# Nanobody variants against a Micrococcales 8-oxo-dGTP diphosphatase

Target, 8-oxo-dGTP diphosphatase from Micrococcales: MSQALEGGGCQIILVAADGAVLLQLRDDKDWIPYPGMWAVPGGMLEPGESPLDCIVREVREELGVDLAPEVVVHLETVVRSYGVEHTFTAPLDVPADEIVLTEGQRVDWFTPEQVAQMHLAYEDDDVLAAFFAARA

Starting nanobody (numbered sequentially): EVQLVESGGGLVQPGGSLTLSCAASGFIFRFYQMAWYRQAPGKKRELVAGVSIADNTGYMDSVKGRFTISRDNAKNSVYLQMNSLRAEDTAVYYCAAVDVKTQRPLYWGQGTLVTVSS

All structures and binding outcomes described here came from computation rather than experiment.

## 1. D99K+V100I

With D99K+V100I, predicted binding dropped below that of the starting design, the initial baseline. In the binder's CDR3, D99 had hydrogen-bonded to the backbone of target M44, while V100 rested against target M44 and Y82. Lysine might have suited the nearby target E58, but the variant could not be placed reliably, leaving the cause unresolved.

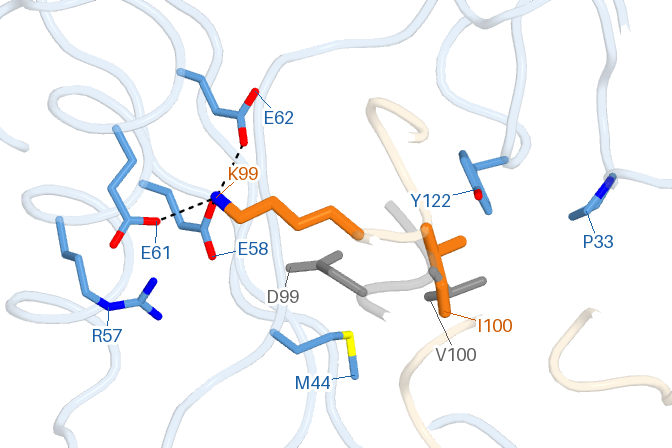
D99K+V100I near target M44 and E58, with old side chains gray, new ones orange and target residues blue. Throughout, dashed lines are the polar contacts of just the one model drawn; only those that persist from model to model count as bonds in the text.

## 2. F31E+D99Y

The predicted affinity of F31E+D99Y declined from the baseline. Binder F31, in CDR1, had lain against target Y82 and G83, and binder D99 against target G43 and M44. No dependable complex emerged. A charge in place of the aromatic ring, or added bulk beside the target backbone, may have been responsible.

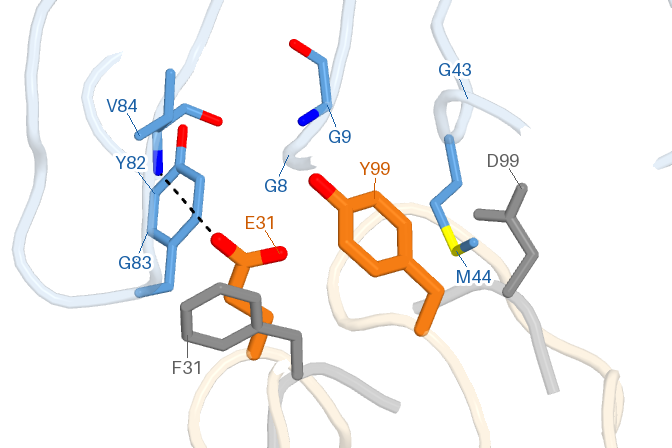
F31E+D99Y with target G43, M44, Y82 and G83.

## 3. F31M+K101Y

Variant F31M+K101Y showed a loss in computed affinity. Binder K101, in CDR3, had extended past target G42 and G43, forming a hydrogen bond with Y82 and a salt bridge with E85. The variant's placement was uncertain. Tyrosine could not have supplied the charge, although losing the binder's F31 ring may also have mattered.

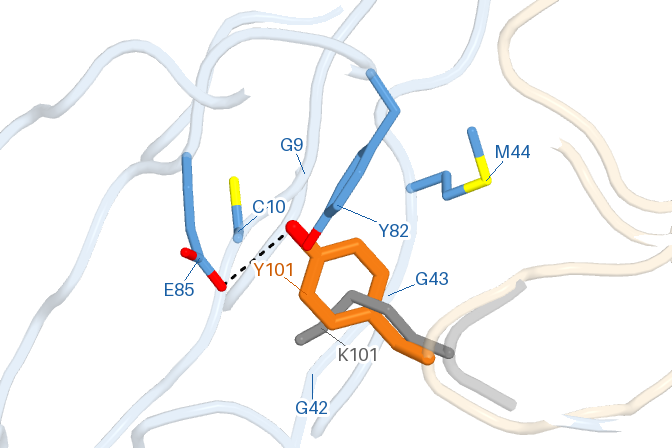
K101Y with target G42, G43, Y82 and E85.

## 4. Y32W+L106K

Introducing Y32W+L106K brought a large improvement in predicted binding, and the pair entered the baseline. In CDR3, L106 had made no steady contact, whereas K106 formed salt bridges with target E46 and E61, despite the nearby target R57. In CDR1, W32 kept the contact with target M44 but lost tyrosine's hydrogen bond to the target L45 backbone.

Binder I28 also gained contact with target E6, while binder R104 lost its salt bridge to target E61. The new charge pairing plausibly helped, but neither mutation was tested alone.

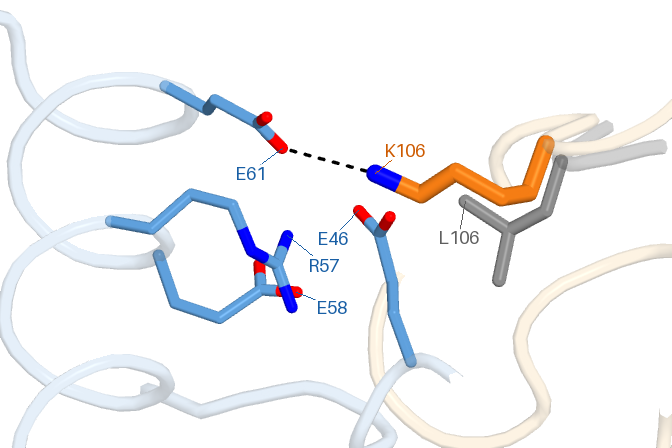
L106K with target E46, R57, E58 and E61.

## 5. K101S+Y107F

Relative to the baseline, K101S+Y107F made the modelled interaction far weaker. Binder Y107, in CDR3, had only grazed target E46 and P47, whereas binder K101 was extensively engaged. The variant had no reliable binding mode, possibly because a short, neutral serine could not replace the salt bridge to target E85.

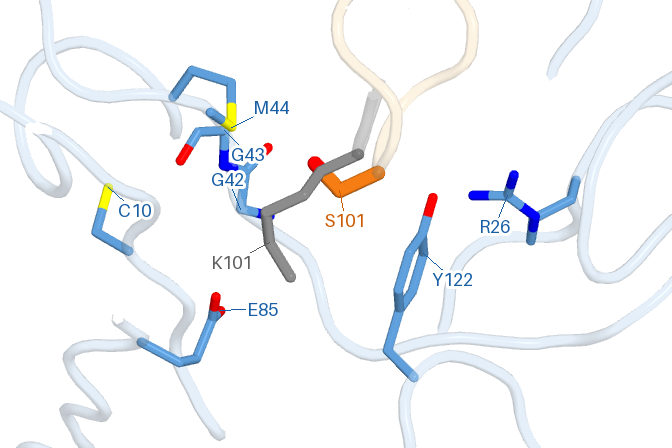
K101S with target G42, G43, M44 and E85.

## 6. K101R+T102S

With K101R+T102S in CDR3, predicted binding fell. Arginine kept the salt bridge to target E85 and reached target Q11, V40, Y122 and D124, but gave up target M44 and Y82. Binder S102 still met target E62, while binder K106 lost its salt bridge to target E46. Conserved charge and new contacts were evidently not enough for this pair.

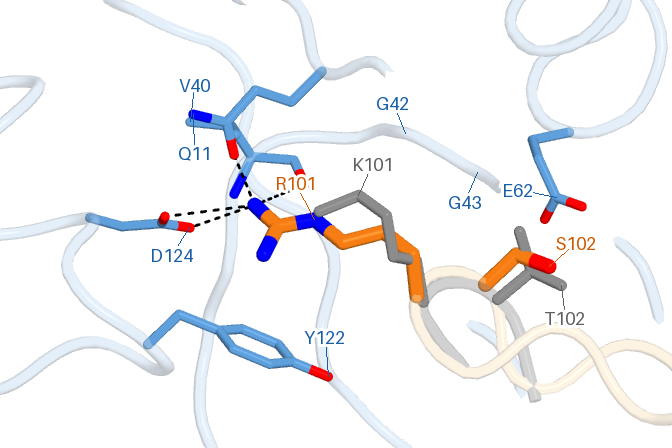
K101R+T102S with target Q11, V40, E62, Y122 and D124.

## 7. G58I+R104Y

The predicted affinity of G58I+R104Y fell far below the baseline. Binder G58, in CDR2, had only brushed target W31. Binder R104, in CDR3, had formed a salt bridge with target E62 and a hydrogen bond with target T102. No trustworthy complex was obtained, but removing a positive charge beside glutamate was a plausible cost.

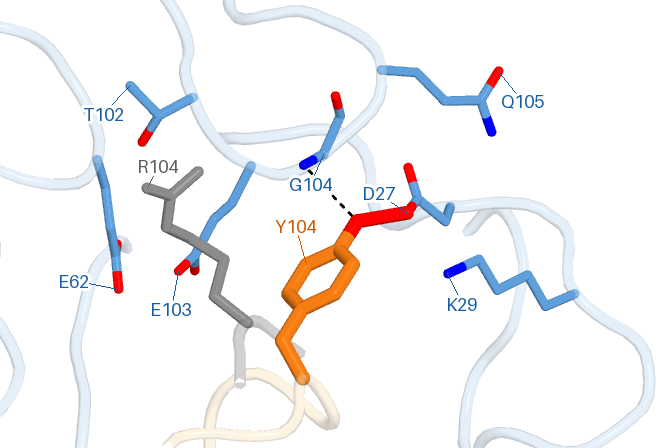
R104Y with target E62, T102 and Q105.

## 8. D99T+R104Y

Variant D99T+R104Y showed a large loss in computed affinity. It again removed the charged partner of target E62 and also altered the residue bonded to the target M44 backbone. Its position on the target was unresolved. Any relief of repulsion between binder D99 and target E58 apparently did not compensate.

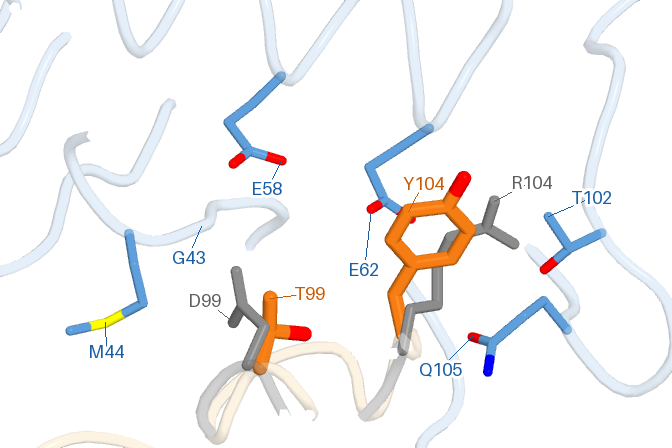
D99T+R104Y with target M44, E58, E62 and T102.

## 9. K101W+R104Y

Introducing K101W+R104Y was a large setback for predicted binding. Both original side chains had paired with target glutamates, K101 with E85 and R104 with E62. The variant could not be positioned with confidence, consistent with bulky, neutral rings being poor substitutes for flexible, positive side chains at these acidic sites.

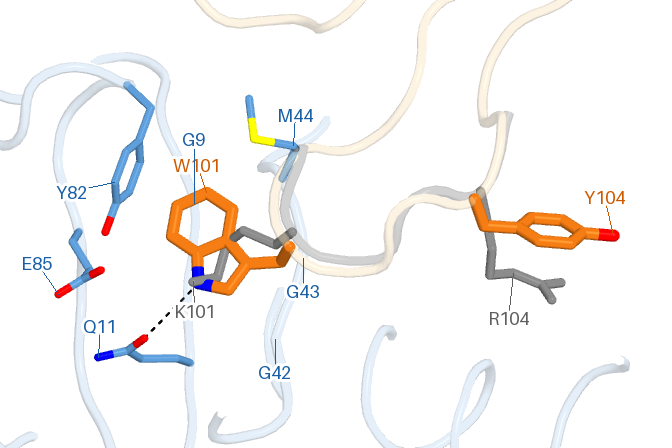
K101W+R104Y with target G42, G43, Y82 and E85.

## 10. S52L+K101M

Relative to the baseline, S52L+K101M weakened the modelled interaction. Methionine preserved much of lysine's packing but lost the polar bonds to target Y82 and E85, suggesting that shape alone was insufficient. In CDR2, L52 kept contact with target W31 and added target P33, while binder L47 replaced binder N56 as a partner of W31.

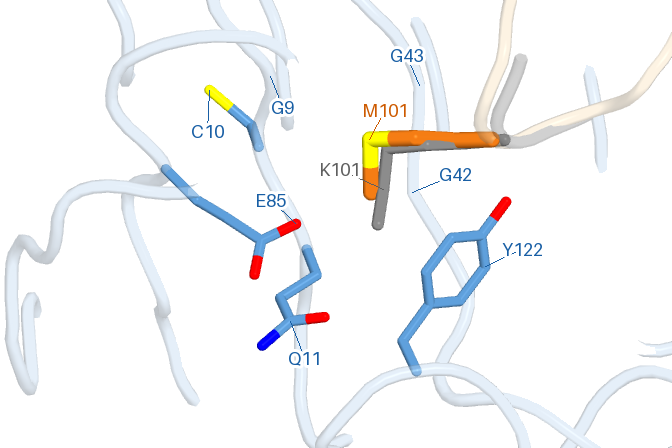
K101M with target G9, G42, G43 and E85.

## 11. F27Y+Q103T

With F27Y+Q103T, predicted binding rose, and both mutations joined the baseline. In CDR3, T103 retained glutamine's contacts with target D27 and I32 and added a hydrogen bond to D27. In CDR1, Y27 lightly touched target P47, where phenylalanine had made no steady contact.

Binder Q33 also gained contact with target W31 and I32, and binder L47 with target K29. A short hydroxyl donor may have suited the target aspartate, although its contribution was not isolated.

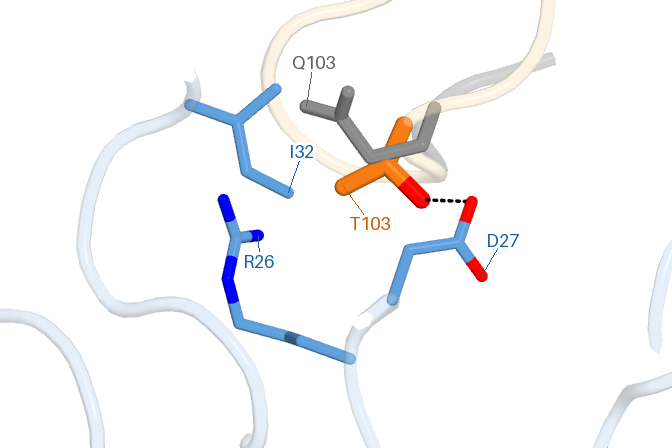
Q103T with target R26, D27 and I32.

## 12. Q33D+A54D

The predicted affinity of Q33D+A54D improved on the baseline, and the pair was carried forward. In CDR1, D33 stayed against target W31 but no longer met target I32. In CDR2, D54 made marginal contact with target P33, where alanine had no steady partner. These contacts did not explain the gain.

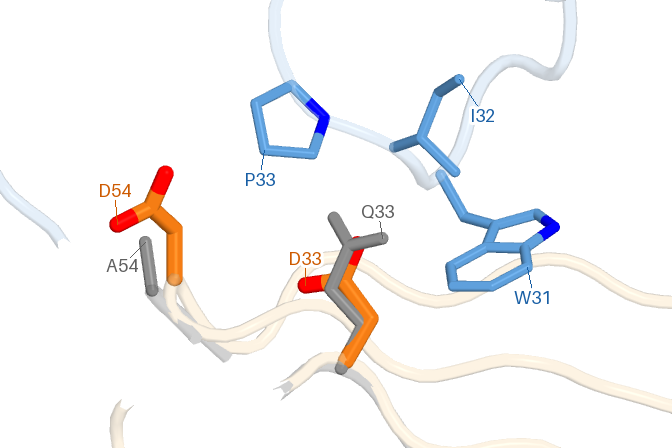
Q33D+A54D with target W31, I32 and P33.

## 13. F31Y+K101S

Variant F31Y+K101S showed a large loss in computed affinity. Binder Y31 preserved the contacts with target Y82 and G83. Binder S101 hydrogen-bonded to the backbone of target G42 and G43 but lost lysine's links to target Q11, M44, Y82 and E85. As in step 5, reduced reach and charge offered a likely explanation.

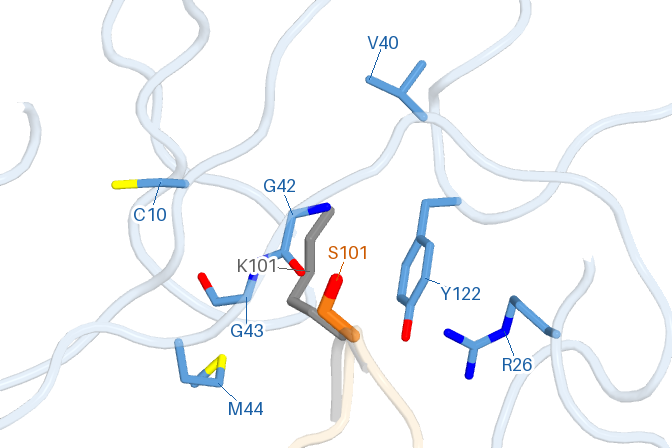
K101S with target R26, G42, G43 and M44.

## 14. G26R+T102S

Introducing G26R+T102S set predicted binding back sharply. Binder R26, in CDR1, lost glycine's faint contact with target P47, and binder S102 only skimmed target G42 and E62, whereas threonine had sat against E62. Binder F31 and I53 lost target G83 and S81, respectively, although contacts formed elsewhere, including a salt bridge between binder K106 and target E58. Looser packing may have contributed, but did not clearly account for so large a drop.

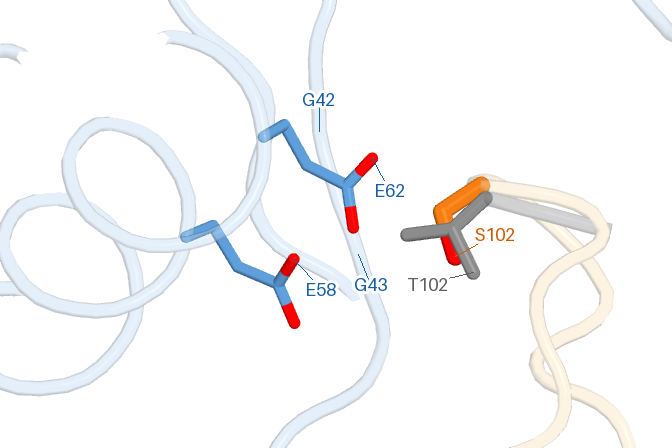
T102S with target G42, G43, E58 and E62.

## 15. V98L+Y107G

Relative to the baseline, V98L+Y107G made the modelled interaction weaker. In CDR3, L98 met target W31 more fully than valine had, while G107 lost the light contacts with target E46 and P47. Binder K106 exchanged its salt bridge with target E46 for one with E58. A flexible glycine may have unsettled this end of the loop.

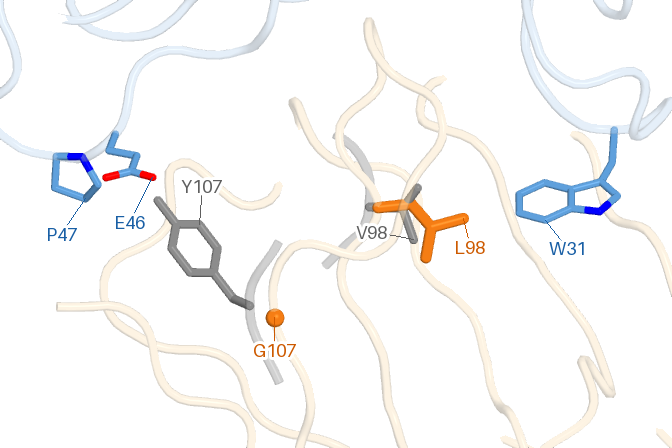
V98L+Y107G with target W31, E46 and P47.

## 16. K101R+T103D

With K101R+T103D, predicted binding dropped steeply. Binder D103 gained a salt bridge with target R26 but replaced the hydrogen bond to target D27 with a close approach of like charges. Binder R101 kept the bonds to target Q11, Y82 and E85, while binder K106 lost packing against target E46. Repulsion from D27 was a plausible cause, though arginine had also accompanied the decline in step 6.

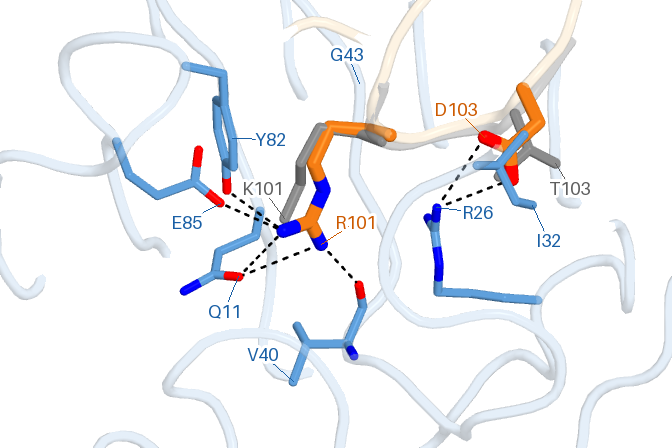
K101R+T103D with target Q11, R26, I32, Y82 and E85.

## Final design and interface preferences

The best design came from step 12 and carried F27Y+Y32W+Q33D+A54D+Q103T+L106K. It was predicted to bind far better than the start, with a confidently modelled interface.

Final sequence: EVQLVESGGGLVQPGGSLTLSCAASGYIFRFWDMAWYRQAPGKKRELVAGVSIDDNTGYMDSVKGRFTISRDNAKNSVYLQMNSLRAEDTAVYYCAAVDVKTTRPKYWGQGTLVTVSS

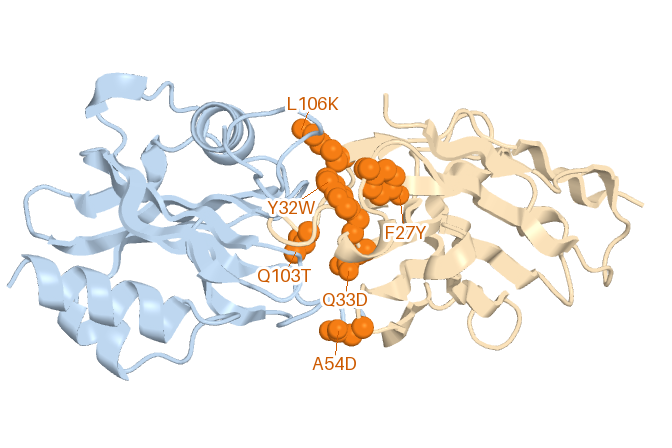
The final complex, with the target pale blue, the binder pale orange and side chains that differ from the start as orange spheres.

The predictions favored an interface carried by CDR3, although paired mutations made each positional preference an inference. Positive binder side chains faced target glutamates: K101 met E85, R104 met E62, and K106 met E46 and E61. Binder D99 and V100 engaged target M44, binder T102 lay against target E62, and a small, neutral hydrogen-bond donor, binder T103, suited target D27.

Around this core, the favored design placed the aromatic binder residues F31 and W32 against target Y82 and M44, respectively. Binder D33, L47, S52 and N56 surrounded target W31.

The predictions argued against replacing binder K101, since every variant that did so ranked lower, even with arginine. They also disfavored binder variants with D99 replaced, serine at 102, aspartate at 103, tyrosine at 104 or glycine at 107. Overall, they favored preserving the CDR3 core and matching the target's acidic side chains with positive charges or hydrogen-bond donors.